The site on this SpoIIAA-like protein from Ohtaekwangia posed a problem of mixed chemistry. Along two helical stretches and a loop, valine, leucine and isoleucine side chains lay among hydroxyl groups and charges. A binder had to cover the nonpolar surface while leaving the polar groups with either a partner or access to water.

Target sequence: MEIYYDQDYVVVYYSAEANAVVMRWKAASTSEEYRAALNVLLAAIEHFKTGKVIADTTHLGTIHPDDQAWSVTEWTLKAISAGYSHLAIVLPTEVFTKMSVEETMGQVTEILRFSYFEGMDAAIVWIKQQ

Starting design, an 80-residue minibinder: YSERFVRRFARNALEFIRRKAEEAESPEQRERLLDLYQRLRRAEERVTDVFESGGSPDEEERASREFLRELREIMKEVSQ

Predicted structure:
Amino acid sequence: MEIYYDQDYVVVYYSAEANAVVMRWKAASTSEEYRAALNVLLAAIEHFKTGKVIADTTHLGTIHPDDQAWSVTEWTLKAISAGYSHLAIVLPTEVFTKMSVEETMGQVTEILRFSYFEGMDAAIVWIKQQ
Amino acid sequence: YSERFVRRFARNALEFIRRKAEEAESPEQRERLLDLYQRLRRAEERVTDVFESGGSPDEEERASREFLRELREIMKEVSQ
């Protein structure tokens, strides 16, 4: 495990076992923090030269609609260009945040291969097989 | 998928490719990126023609999905 970015609301690290960048949300974030974390994720994809990502959104706060649109129509394009290909998502426990995550991912089904999981162990198994 | 959503994707992708072409280190890379730009412009025209012609909901959905698949392939090629 190689820590790439560590804040009180998010950690980003590389897993050599999975050959994947792991982003784990620890708490709700502001719009500025949310976008900064995604830009760090993009830099990590470039740095570690892997298109496989595990996003643990268990503790992700509600996503502002403007940030959701930005992530789908702008951030995702840059990430695909950098090699982003597969996403394992550990779903949030909070119902409205879970719905927001599912809505966001529904907009990229033609662009990205992804699956939902209830825990990190299942997400790791799936991403290693990709 | 809505026409507004498709146009936003297209605009953002075209802007990204244009900026990459402006940053290109060689004439060969610049030409390749401009070819990708034109390819995306043509894909956008095809899907917007379906919206403007008043295609059925099924026709609009299929055209949108096809556009997004083409956009994905173009974006993968931008960094090659």

All structures were computer models, and every binding outcome was predicted from them rather than measured.

The starting design met the target with two helices. On helix 1, binder F5, R8, F9, N12, A13 and F16 ran along the target helix spanning A69 to S81. On helix 3, binder R65, L68, R69 and R72 faced target loop residues E110 and I111, while binder L71, M75 and S79 met target L77, I80 and S81. Each candidate was made from the working design, meaning the best one so far, and compared with it.

## Candidate 1: F9→Y and A13→L

Think of F9→Y with A13→L as a large downgrade to predicted binding. In helix 1, binder F9 had rested against target V72, T73, L77 and I111, and binder A13 against target L77. The candidate could not be placed on the target with confidence, so its new contacts were unknown. A hydroxyl added to a largely nonpolar patch may have been costly, or the bulkier leucine may have crowded target L77, but the two effects could not be separated.

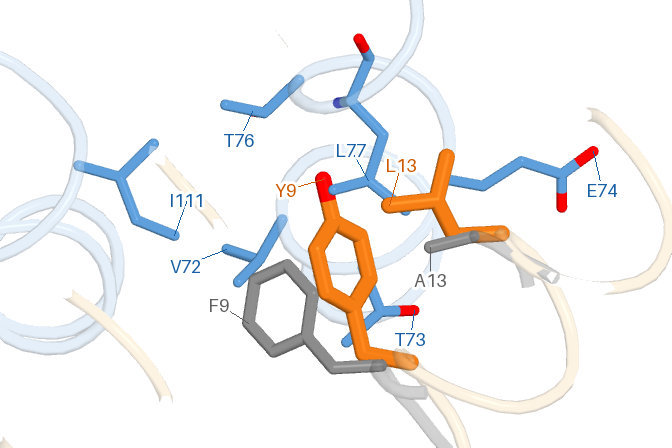
F9→Y and A13→L laid onto the earlier pose, with old side chains in gray, new ones in orange and target residues, including V72, T73, L77 and I111, in blue. These views use one predicted model apiece and draw its polar contacts as dashes; only those that persist from model to model count as bonds in the text.

## Candidate 2: R72→M

Computationally, the binder carrying R72→M bound far less favorably than the working design. From helix 3, binder R72 had lain against target I111 and hydrogen-bonded to the backbone of target E110. Methionine offered a long, flexible side chain but neither a charge nor a hydrogen-bond donor. No reliable complex emerged, which suggested that arginine's polar tip mattered beside this acidic loop.

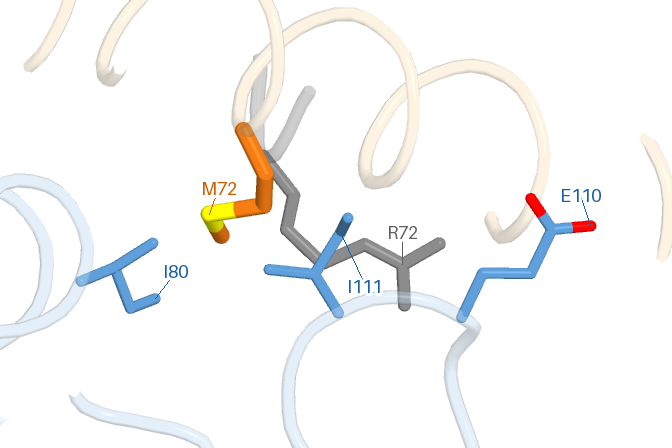
R72→M beside target I80, E110 and I111.

## Candidate 3: R69→Y and L71→G

In silico, R69→Y with L71→G was expected to lower affinity sharply. Binder R69 had formed a salt bridge with target E110, and binder L71 had covered part of target L77. The pair removed both a charge and a nonpolar side chain from helix 3, and glycine in mid-helix may also have loosened the fold. The binding geometry became uncertain, and neither change could be blamed alone.

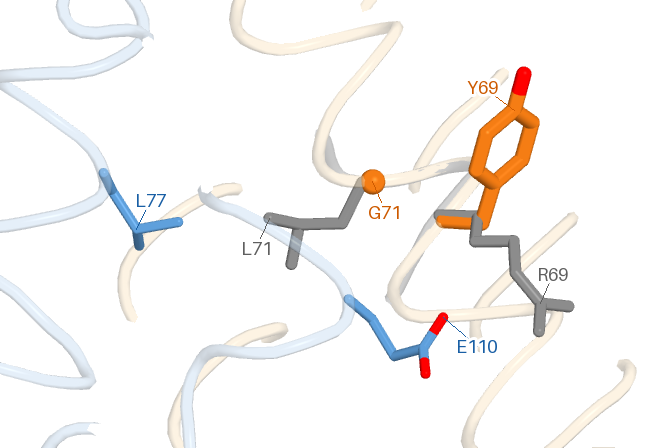
R69→Y and L71→G laid onto the earlier pose, with target L77 and E110.

## Candidate 4: L68→D and V78→L

The pair L68→D and V78→L amounted to a severe downgrade in modelled binding. In helix 3, binder L68 had leaned on target I111, whereas binder V78 had only grazed target S81. The candidate gave no trustworthy arrangement to inspect. An aspartate facing the target's nonpolar I111 and acidic E110 seemed the likelier liability, though it was not tested separately.

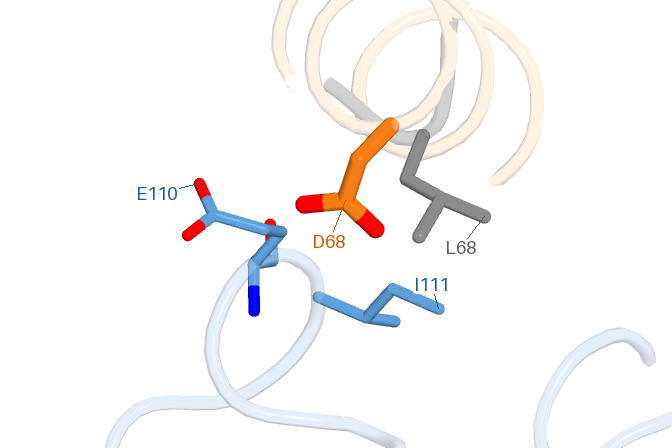
L68→D laid onto the earlier pose, next to target E110 and I111.

## Candidate 5: R72→Y

In the computation, the binder with R72→Y compared very unfavorably with the working design. Binder R72 had touched target I111 and the backbone of target E110, and the model was too uncertain to show whether tyrosine did either. Tyrosine can donate a hydrogen bond, but from a rigid, neutral ring. Together with the methionine result, this pointed to a preference for arginine's combination of reach and positive charge.

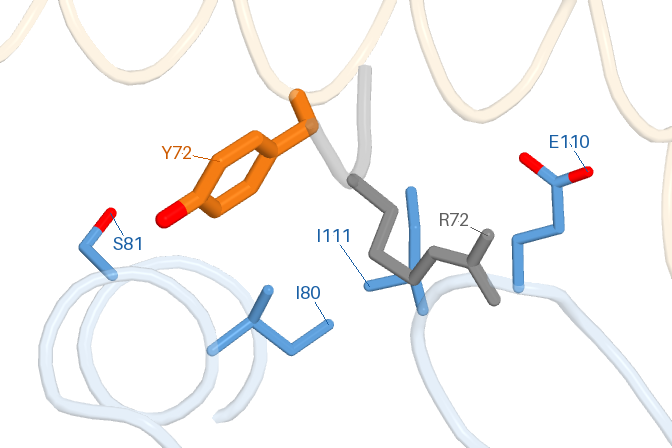
R72→Y with target I80, S81, E110 and I111.

## Candidate 6: M75→Y

M75→Y was predicted to reduce affinity for the target greatly. Binder M75, on helix 3, had fitted against target L77 and I80, two aliphatic side chains to which a flexible methionine can adapt. With tyrosine, the binder found no dependable placement. The broad ring and its hydroxyl probably suited that nonpolar space poorly.

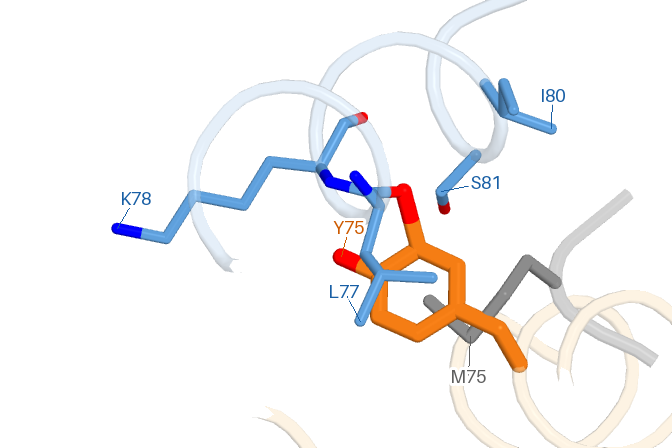
M75→Y among target L77, K78, I80 and S81.

## Candidate 7: S79→T

Think of S79→T as a major step down in predicted binding. Near the end of helix 3, binder S79 had hydrogen-bonded to both the side chain and the backbone of target S81. Threonine kept the hydroxyl, yet the complex could no longer be modelled with confidence. Its extra methyl group may have been hard to accommodate where the two chains came close.

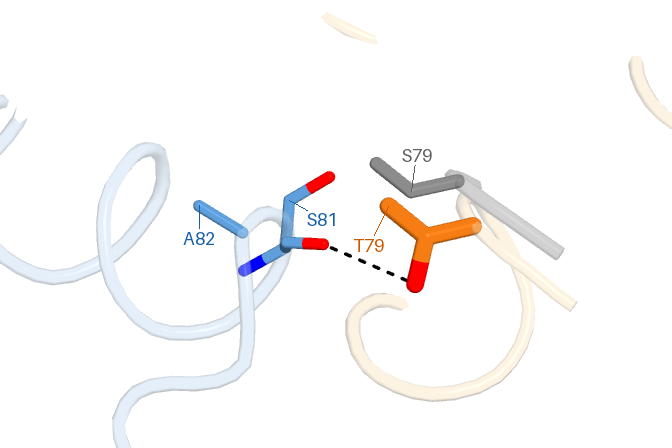
S79→T near target S81 and A82.

## Candidate 8: R8→L

As modelled, the binder carrying R8→L bound much less well than the working design. Binder R8 had stretched from helix 1 across target A69 and T73, hydrogen-bonding to the latter. Leucine was shorter and had no polar group to make that bond. This was a plausible cause, although the candidate's own contacts could not be established.

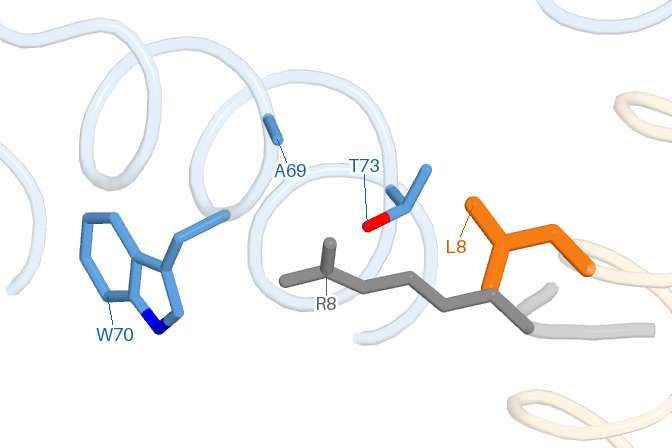
R8→L beside target A69, W70 and T73.

## Candidate 9: F5→G and F16→P

In silico, F5→G with F16→P pointed to a steep loss of affinity. Binder F5 had contacted target V72, T73 and Q107, and binder F16 had lain over target K78 and S81. Both rings were replaced by residues that tend to destabilize helices, proline especially, since it lacks the backbone NH needed for helical hydrogen bonding. Damage to helix 1 could explain why no convincing complex formed, so the result said little about either ring individually.

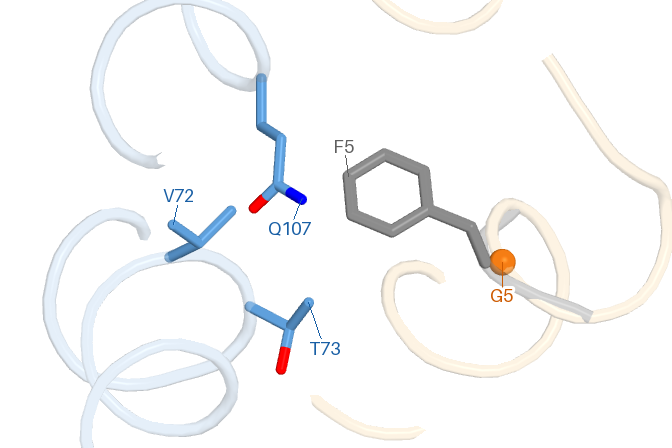
F5→G laid onto the earlier pose, with target V72, T73 and Q107.

## Candidate 10: R65→K and S79→T

R65→K with S79→T counted as a large downgrade to computed binding. On helix 3, binder R65 had made a salt bridge with target E110, and binder S79 had hydrogen-bonded to target S81. The new placement was unreliable. Because S79→T alone had already produced a similar result, this candidate revealed little about the lysine.

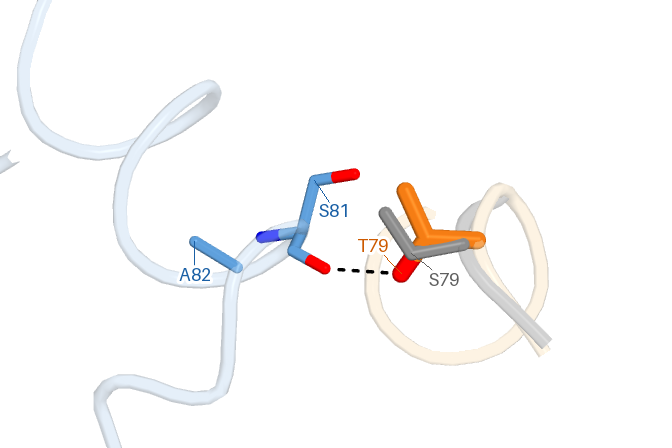
The S79→T change of this pair, with target S81 and A82.

## Candidate 11: K76→I

Computationally, the binder carrying K76→I bound less favorably than the working design. Binder position 76, on helix 3, only brushed target I80 as either lysine or isoleucine, so the more hydrophobic side chain gained no real packing. Meanwhile, the hydrogen bond from binder S79 to the side chain of target S81 disappeared, perhaps through a small shift of the helix end. The starting sequence remained the working design.

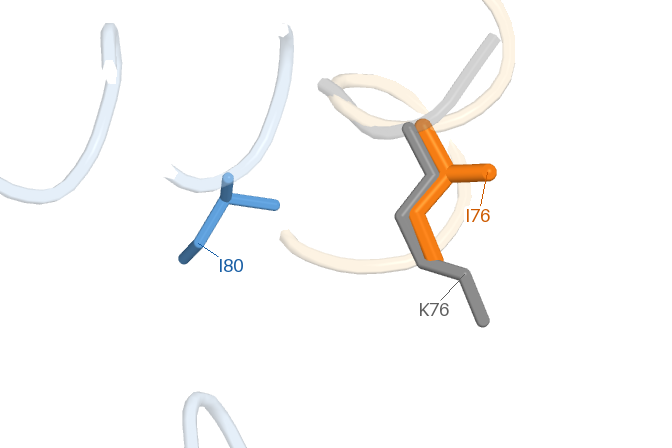
K76→I next to target I80.

## Candidate 12: S79→G

In silico, S79→G was expected to raise affinity for the target. Binder S79 had hydrogen-bonded to target S81, whereas glycine made only a glancing contact there, so the contacts alone did not explain the gain. Read alongside threonine, the result suggested that small size mattered more here than a hydroxyl. Exposed hydrogen bonds often contribute little because water competes for them, and glycine costs little at the very end of a helix. S79→G was carried forward.

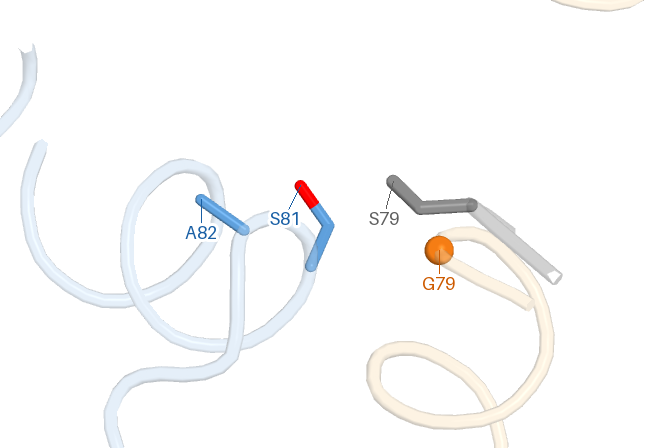
S79→G beside target S81 and A82.

## Candidate 13: Q29→K

Think of Q29→K as a roughly neutral change for predicted binding. Binder position 29 sat on helix 2, and neither glutamine nor lysine made a lasting contact with the target. The added charge was presumably too distant to matter, and the change was not kept.

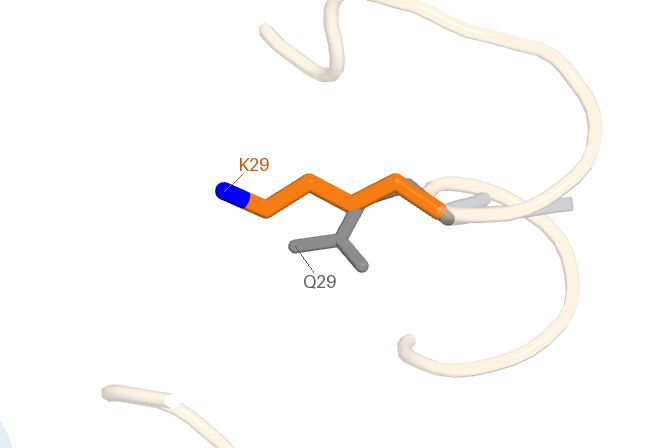
Q29→K, with no target residue close enough to be drawn.

## Candidate 14: F5→T

In the models, the binder carrying F5→T bound more favorably than the working design. The ring of binder F5 had pressed on target V72, T73 and Q107, while threonine only skimmed the last two. Elsewhere, binder Y1 gained contact with target E110 and a hydrogen bond to its backbone, and binder A13 lost contact with target L77. The smaller side chain may have let helix 1 settle differently, bringing the N-terminal tyrosine onto the target loop. F5→T joined S79→G in the working design.

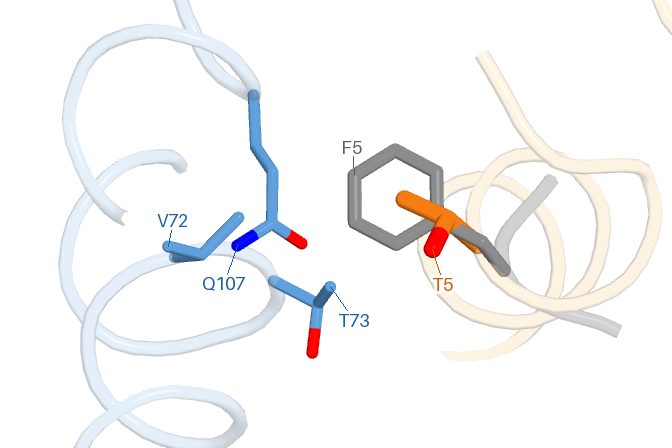
F5→T with target V72, T73 and Q107.

## Candidate 15: P27→E

P27→E was predicted to leave affinity about where it was. Binder position 27, on helix 2, had no persistent target contact before or after. Proline and glutamate differ greatly in charge and backbone freedom, but the interface appeared insensitive to that difference here. The working design kept its proline.

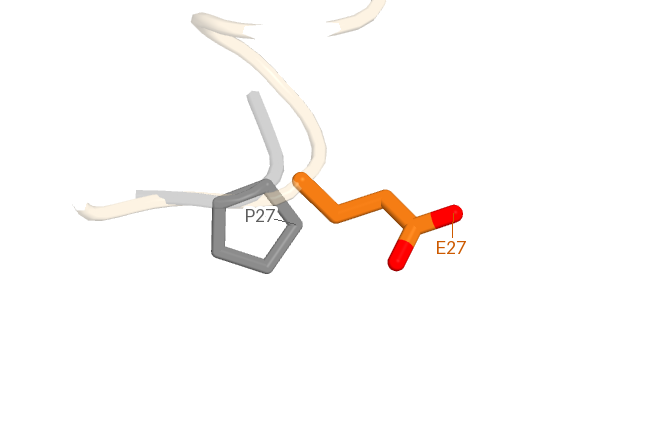
P27→E, with no target residue within drawing range.

## Candidate 16: F9→H

F9→H was a heavy downgrade to modelled binding. Binder F9 had bridged V72, T73 and L77 on the target helix and I111 on the target loop. With the smaller, more polar histidine ring, the binder had no well-defined position on the target. A need for a fully nonpolar ring would fit both this result and the earlier tyrosine candidate, although that one carried a second change. Phenylalanine stayed.

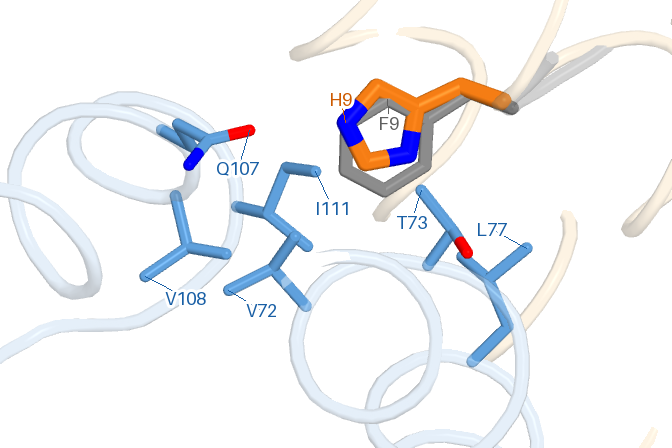
F9→H among target V72, T73, L77, Q107, V108 and I111.

## Candidate 17: R65→K and K76→I

Computationally, the binder carrying R65→K and K76→I compared favorably with the working design. On helix 3, binder K65 still lay against target E110 but lacked the salt bridge that arginine had made, and binder I76 touched target I80 only lightly, as lysine had. These contacts did not account for the improvement. K76→I alone had been unfavorable before S79→G and F5→T were adopted, and R65→K was never tried alone, so neither could take the credit. Both were carried forward.

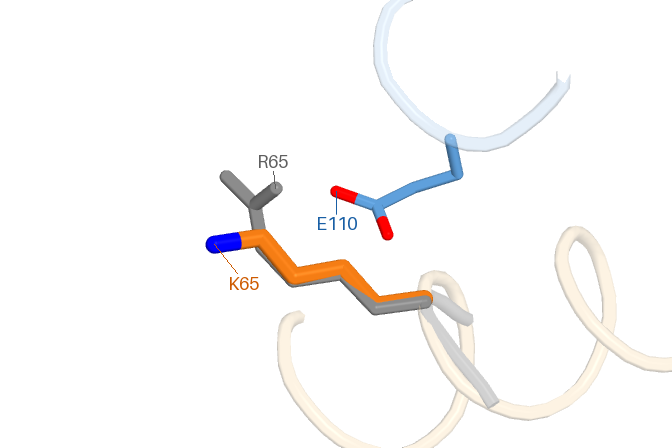
R65→K beside target E110.

## Candidate 18: Y1→K

In silico, Y1→K was expected to lower affinity for the target. At the N-terminus, binder Y1 had rested on target Q107 and E110 and hydrogen-bonded to the backbone of target T109 and E110. Lysine kept none of this and made only faint contact with target E103. A positive charge near these acidic residues apparently could not replace a ring that supplied both packing and a well-placed hydroxyl. The change was not kept.

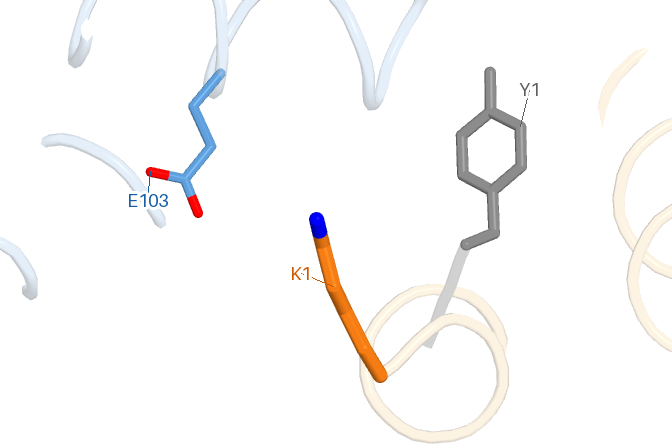
Y1→K with target E103, the earlier binder laid onto the new pose.

## The resulting design

The best design overall was candidate 17, which carried F5→T, R65→K, K76→I and S79→G. Its predicted binding was far better than that of the starting design, and its interface was modelled with confidence.

Final sequence: YSERTVRRFARNALEFIRRKAEEAESPEQRERLLDLYQRLRRAEERVTDVFESGGSPDEEERASKEFLRELREIMIEVGQ

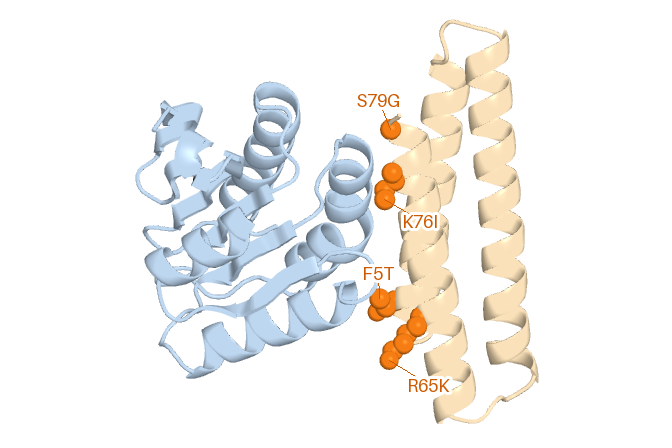
The whole final complex, with the target in pale blue, the binder in pale orange and the side chains that differ from the start as orange spheres.

## What the predictions favored

The predictions favored a nonpolar center, with binder F9, L71 and M75 gathered around target L77 and extending to target V72, I80 and I111. Single changes supported phenylalanine at position 9 and flexible methionine at 75. Binder F16, L68 and L71 also remained in the interface, but were changed only in pairs, so their individual importance was less certain.

Around that center, the models favored side chains that combined packing with polar chemistry. Binder R8 and the untested N12 hydrogen-bonded to target T73, and tyrosine at binder position 1 reached the backbone of the target loop. Binder K65, R69 and R72 placed positive charge near target E110, with R69 supplying the salt bridge. In the final model, binder R72 lay on target I111 without its earlier backbone hydrogen bond.

Smaller residues were preferred at two binder positions, threonine at 5 and glycine at 79, even though each gave up direct contacts. Lysine at 65 and isoleucine at 76 were favored as a pair once those were in place, and the two changes on helix 2 made little difference. The predictions argued against polar rings in the nonpolar center, neutral replacements for binder R8 or R72, lysine at position 1 and added bulk at 79. Less directly, they also argued against an acid facing the target loop and against glycine or proline within the body of a contacting helix.